# A nanobody against a bacterial phosphatase domain

We began with a nanobody modelled against a bacterial phosphotyrosine protein phosphatase I domain-containing protein, with all three CDRs resting on a patch of helices and loops.

Starting nanobody: QVQLVETGGGLVQPGGSLRLSCTASGFSFRFWAMNWVRQAPGKGLEWLSGISRLAGTTYYADSVKGRFTISRDNAKNTLYLQMNSLQPDDTAVYFCAKAGDGHYRPGGDLGALDYWGQGTQVTVSS

Target: MTQPQQPPAFVTEPPRAVLFLGVHNSARSQMAEGLARALAPSDTRLWSAGTQPGKVHPLAIEVMREAGVDISSQRSKALEVVPWRDADTVVTLCGEAEETCPQLATAVRRIHWPLPNPAAAPEAEAGATFREVRDEIRWRVSSLWPRGD

Computed backbone of the complex, before any changes:
């Protein structure tokens, strides 16, 4: 049984400046930023942003705390207020079709992680959905900076 | 590449039953809400039913409520539609469709469904 894997074998240089980009910057991109700060080398520059920013979702804060990552001070923010032109890698976190995700007019490396918006899950499934999306993001984030130890 | 393949269509007499299947590949099926939509000859698209990713919540259009049952088996990457008490007005091409970022609700925008199957024909006639 084979599952899709996102990191290609030809990623030879770890990213040094990563933007996690979504629509609302309320859940997926916030969790990705938090996980990247925990996993990336300390000199890595990291941001998240949205094209229609809102608020960081309380369940994102909660499920990240369960995983030992405190994102309670992170804020949802517009792309215009982060130095996105400094990024060497842009990761989009949105639905399955890449062409429907926010686009940047840059020549930088682009990575697309198609994940559901956990905030849109029915209430009965919300907690499980946030946790499963968090765990998938952690797996994908860890692939950007493989641990040699 | 995302692929959705519907099977189980065919010719059935009024009052009969059919079970449609939709096999998914090229994406992590268990993460996404799924839907059934139909198009009768010469008519527009009609959303019929939706199901959340863990099958904890199901939704039905009034036209099929009580007669159709949506279900899914995430281990088999398969979506189902059990159709009972079929009538000639149920004659249509039936499509399986994946929700994008959200869950489709009754009366929602069909544009939120980002991938569609090729469809399977259901014909209800004597």
């Amino acid at each position: 049984m084979t599952q899709p894997q996102q990191p290609p074998a030809f990623v030879t240089e770890p990213p040094r400046a990563v933007l996690f980009l979504g629509v609302h910057n309320s859940a997926r991109s916030q969790m990705a930023e938090g996980l990247a700060r925990a996993l990336a080398p300390s000199d890595t520059r990291l941001w998240s942003a949205g094209t229609q920013p809102g608020k960081v979702h309380p369940l994102a804060i909660e499920v990240m705390r369960e995983a030992g990552v405190d994102i309670s001070s992170q804020r949802s923010k517009a792309l215009e207020v982060v130095p996105w032109r400094d990024a060497d890698t842009v990761v989009t976190l949105c639905g399955e079709a890449e062409e429907t995700c926010p686009q940047l007019a840059t020549a930088v490396r682009r990575i697309h992680w198609p994940l559901p918006n956990p905030a849109a899950a029915p209430e009965a499934e919300a907690g499980a959905t946030f946790r499963e999306v968090r765990d998938e993001i952690r797996w994908r984030v860890s692939s950007l900076w493989p641990r040699g130890d | 590449q995302v692929q959705l393949v519907e099977t189980g269509g065919g010719l059935v007499q009024p009052g009969g039953s059919l079970r449609l299947s939709c096999t998914a590949s090229g994406f992590s099926f268990r993460f996404w809400a799924m839907n059934w939509v139909r198009q009768a000859p010469g008519k527009g698209l009609e959303w019929l039913s939706g199901i959340s990713r863990l099958a904890g919540t199901t939704y039905y259009a009034d036209s099929v409520k009580g007669r159709f049952t949506i279900s899914r088996d995430n281990a088999k990457n398969t979506l189902y539609l059990q159709m009972n008490s079929l009538q000639p007005d149920d004659t249509a091409v039936y499509f399986c469709a994946k929700a994008g970022d959200g869950h489709y609700r009754p009366g929602g925008d069909l544009g939120a469904l980002d991938y569609w199957g090729q469809g399977t024909q259901v014909t209800v006639s004597s």

Residues were numbered sequentially along each chain, not by an antibody scheme. CDR1 laid aromatic side chains around the target's Pro116. CDR2 met the helix carrying the target's Glu125, Thr129 and Glu132, while CDR3 reached its Arg28, Gly95 and Glu96. All structures and binding effects here were computed, and would need confirming by experiment.

## R53G

The first mutant removed the side chain of Arg53 in CDR2, which had hydrogen-bonded to the target's Thr129 and formed a salt bridge with Glu132. This was predicted to weaken binding greatly. No reliable pose emerged, plausibly because glycine gave up both interactions and loosened the loop.

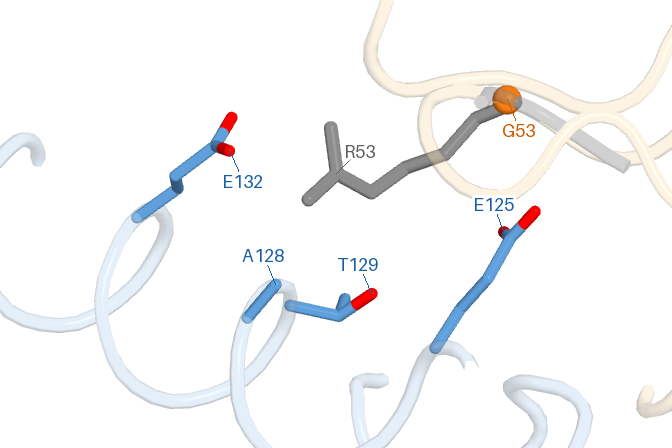
R53G laid onto the parent's pose near target Glu125, Thr129 and Glu132, with the old side chain gray, the new residue orange and the target blue. Dashes in these pictures mark polar contacts in a single prediction; the text counts only contacts that most of the models share.

## D101Y

In CDR3, tyrosine replaced Asp101, which had paired with the target's Arg28, hydrogen-bonded to the Gly95 backbone and touched Asn117. Predicted binding weakened sharply, and the nanobody's placement became uncertain. A bulky neutral ring probably could not substitute for the charge facing that arginine.

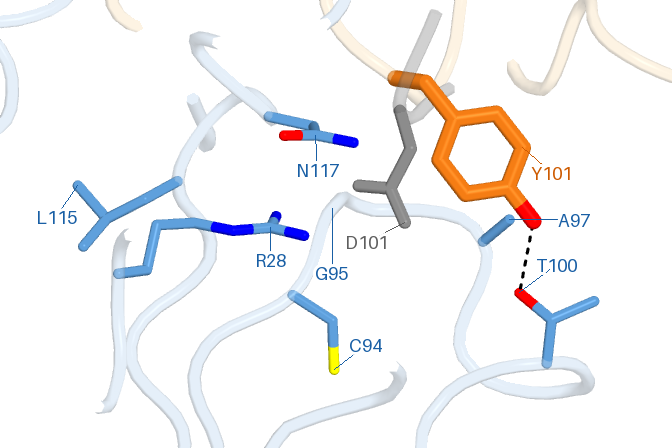
D101Y beside target Arg28, Gly95 and Asn117.

## T57R

Thr57 in CDR2, which rested against the target's Pro122, became arginine. The mutant was predicted to bind far more weakly than the parent sequence. Its contacts could not be established, but a long, charged side chain may have been a poor partner for the proline ring.

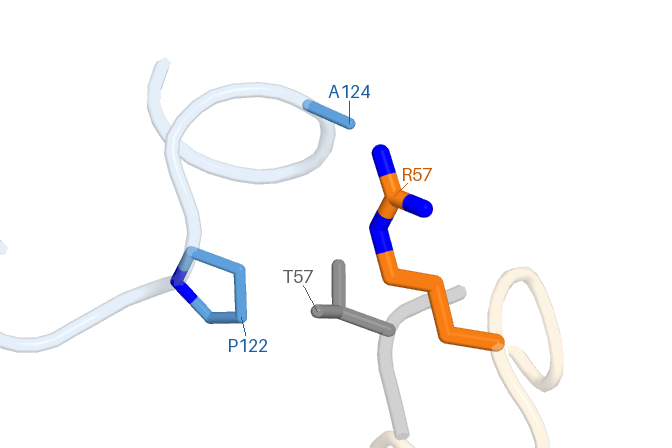
T57R beside target Pro122 and Ala124.

## K98Y

Next, tyrosine took the place of Lys98, a CDR3 residue lying against the target's Glu96. The change was predicted to weaken binding severely, and gave no trustworthy arrangement of the complex. Either the loss of positive charge near the glutamate or the ring's bulk could have been responsible.

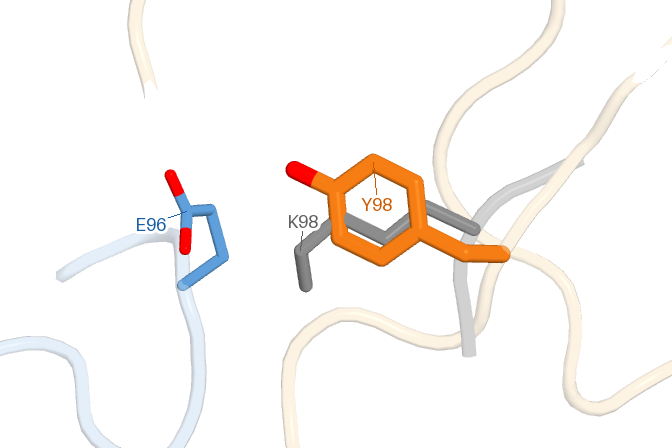
K98Y beside target Glu96.

## D101E

Glutamate kept the charge of the nanobody's Asp101, the partner of target Arg28 and Gly95, while adding a methylene group. Modelled binding was much weaker, with no dependable pose. Together with the tyrosine mutant, this suggested that the site needed aspartate's short reach, and that charge alone was insufficient.

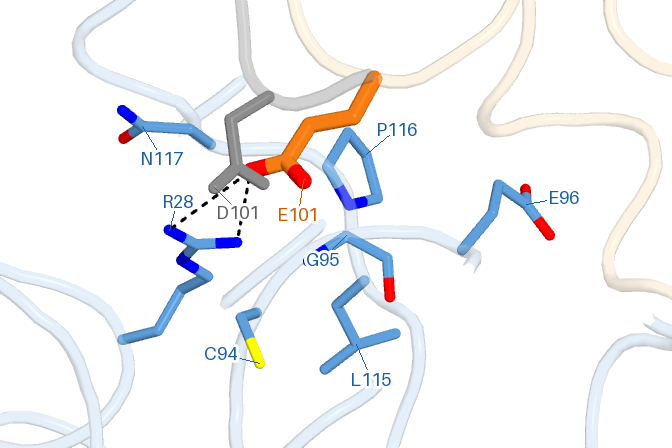
D101E among target Arg28, Gly95, Glu96 and Asn117.

## R53M

Methionine put a long, uncharged side chain where the nanobody's Arg53 had met target Thr129 and Glu132. A large weakening of binding was predicted, and the docking was unresolved. Since neither glycine nor methionine served, arginine's charged, hydrogen-bonding tip seemed to be what mattered.

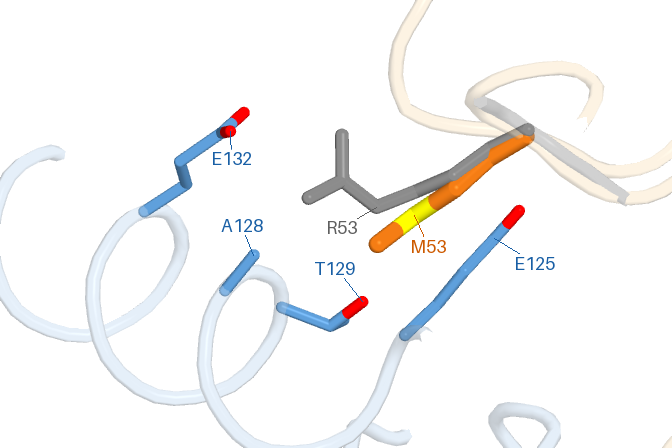
R53M laid onto the parent's pose near target Thr129 and Glu132.

## T57Y

The nanobody's Thr57, next to target Pro122, was then changed to tyrosine. This was predicted to weaken binding markedly, leaving no convincing pose. Aromatic rings often stack well on proline, but the tyrosine and arginine results both hinted at limited room here.

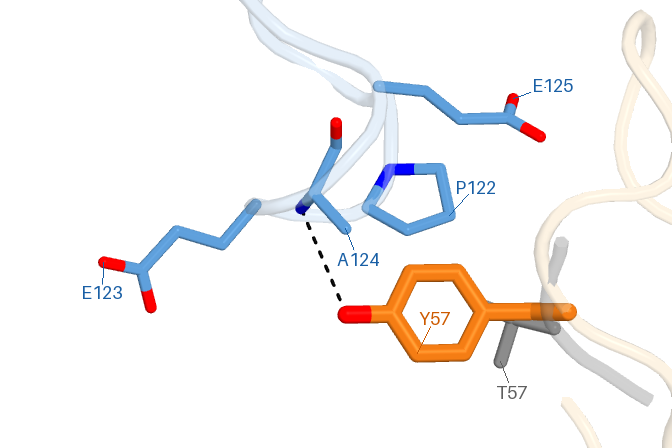
T57Y beside target Pro122, Glu123, Ala124 and Glu125.

## A55R

Ala55 in CDR2 only grazed the target's Glu125, and this mutant made it arginine. Computed binding weakened steeply. With the placement in doubt, no salt bridge could be established. Perhaps the turn could not house so large a residue, even with an opposite charge nearby.

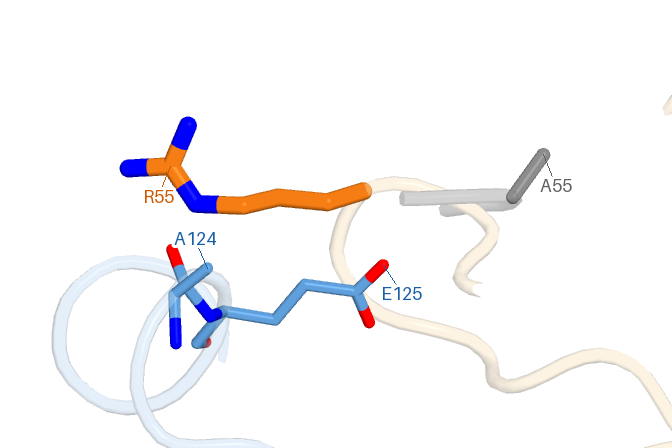
A55R laid onto the parent's pose near target Ala124 and Glu125.

## L54Y

Tyrosine replaced Leu54 of CDR2, which had leaned on the target's Glu125 and hydrogen-bonded to it through the backbone. The prediction was for much weaker binding, without a well-defined complex. Tyrosine has the same backbone groups, so its larger ring may have pushed the loop out of position.

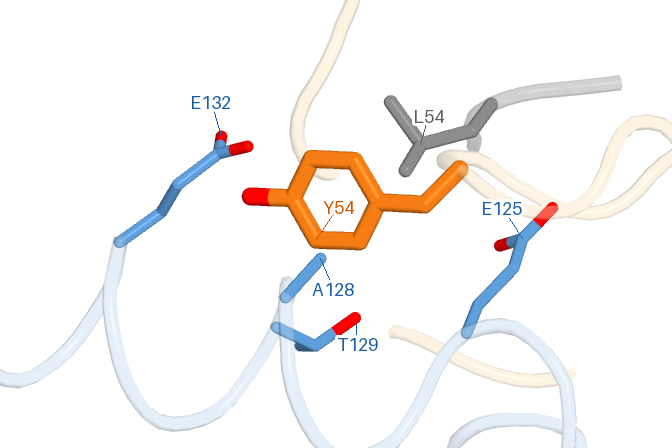
L54Y laid onto the parent's pose near target Glu125, Ala128 and Thr129.

## F31L

In CDR1, Phe31 lay across the target's Pro116, Glu132 and Glu136. Changing it to leucine was predicted to weaken binding substantially. The mutant could not be placed with confidence; leucine, though hydrophobic, probably lacked the broad, flat face needed to cover this patch.

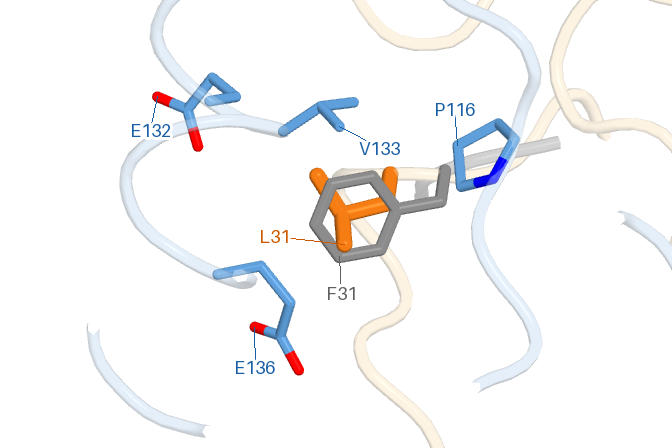
F31L beside target Pro116, Glu132, Val133 and Glu136.

## F27L

Phe27, also in CDR1, made only glancing contact with the target's Glu96. Leucine here was predicted to strengthen binding, and F27L entered the parent sequence. Leu27 had no persistent contact with the target, but the nanobody's Lys98 gained a hydrogen bond to the backbone of target Gly95. The benefit therefore seemed indirect, perhaps a repacking within the nanobody that let the base of CDR3 settle differently.

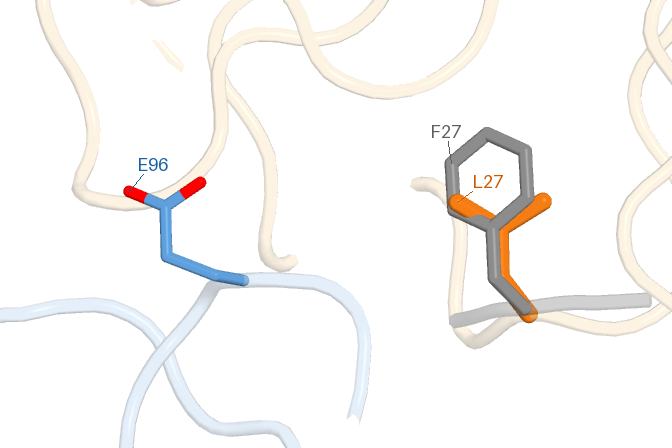
F27L near target Glu96.

## G56S

On that background, serine replaced Gly56 of CDR2, whose backbone had hydrogen-bonded to the target's Glu125. Predicted binding strengthened, and the parent sequence now carried both F27L and G56S. Ser56 kept the backbone bond, added a side-chain hydrogen bond to Glu125 and nestled against it. The backbone of the nanobody's Ala55 also bonded to that glutamate. A small hydroxyl side chain likely helped complete a cradle of donors around the carboxylate.

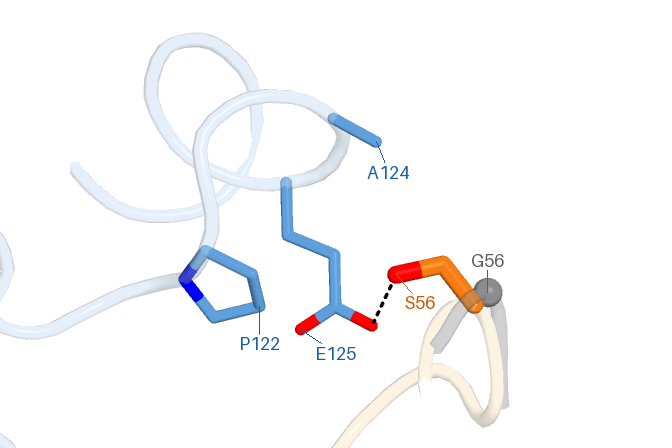
G56S beside target Pro122, Ala124 and Glu125.

## R53M on the F27L and G56S background

Methionine was tried again at the nanobody's Arg53, which still engaged target Thr129 and Glu132. Against the updated parent sequence, it was predicted to weaken binding greatly, and no credible pose resulted. The added bonds to target Glu125 apparently could not compensate for losing the arginine.

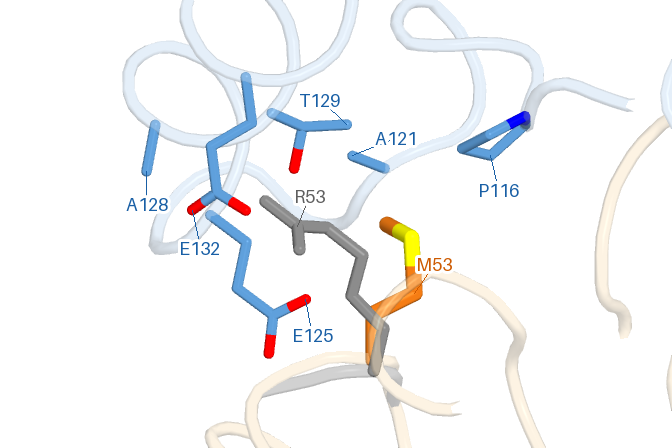
R53M laid onto the updated parent's pose near target Glu125, Thr129 and Glu132.

## S56H

The nanobody's Ser56, holding target Glu125 by both backbone and side chain, became histidine. Binding was predicted to weaken considerably. His56 kept the backbone bond and still touched the glutamate, but the side-chain hydrogen bond disappeared, as did the bond from the nanobody's Asp101 to target Gly95. The ring probably could not place a donor where serine had, and may have shifted the wider interface.

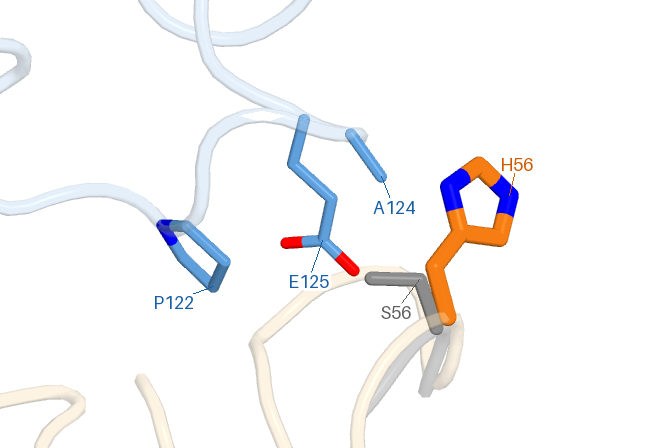
S56H beside target Pro122, Ala124 and Glu125.

## F31I

Isoleucine replaced the nanobody's Phe31, the ring covering target Pro116, Glu132 and Glu136. Modelled binding fell far below that of the parent sequence, and the pose was uncertain. As with leucine, a branched aliphatic side chain seemed unable to stand in for the aromatic surface.

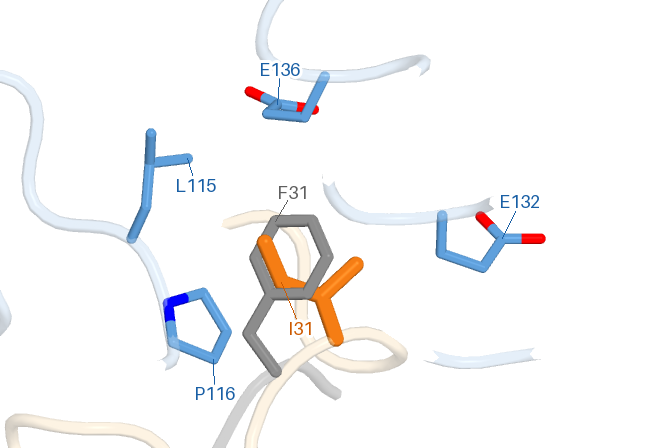
F31I beside target Leu115, Pro116, Glu132 and Glu136.

## F27L and G56S together

The best design carried F27L and G56S, and was predicted to bind far more strongly than the starting nanobody.

Final nanobody: QVQLVETGGGLVQPGGSLRLSCTASGLSFRFWAMNWVRQAPGKGLEWLSGISRLASTTYYADSVKGRFTISRDNAKNTLYLQMNSLQPDDTAVYFCAKAGDGHYRPGGDLGALDYWGQGTQVTVSS

Its interface was modelled with moderate confidence. The nanobody's Arg30 now formed a salt bridge with target Glu132, and its Asp114 bonded to the backbone of target Ala97, though neither contact could be assigned to one change. Its Asp101 also sat close to target Glu96, a possible source of repulsion.

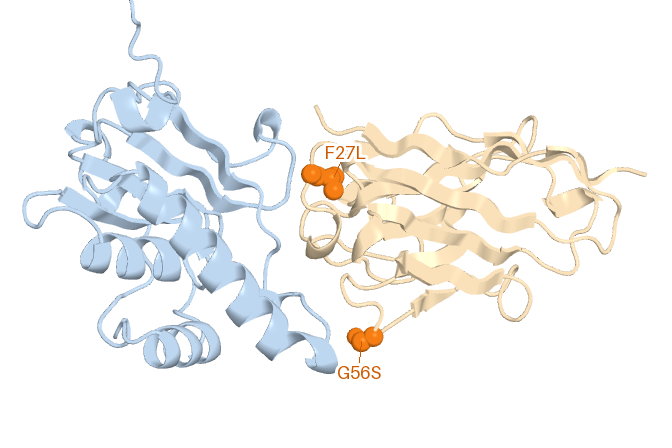
The final complex, with the target pale blue, the nanobody pale orange and the side chains changed by F27L and G56S as orange spheres.

## What this target wanted from a binder

The predictions favored arginine at binder position 53 for the target's Thr129 and Glu132, and a short acidic side chain at binder position 101 for its Arg28 and Gly95. They favored the binder's aromatic Phe31 over target Pro116, beside Trp32, which was never varied, and the binder's Lys98 near target Gly95. Around target Glu125, they preferred a compact CDR2 turn offering backbone donors and a serine hydroxyl at position 56. At the interface's edge, leucine was preferred to phenylalanine at binder position 27.

The changes to avoid, by these predictions, were bulkier residues at binder positions 54 through 57, loss of charge at 53, 98 or 101, a longer acid at 101, and aliphatic replacements for the ring at 31.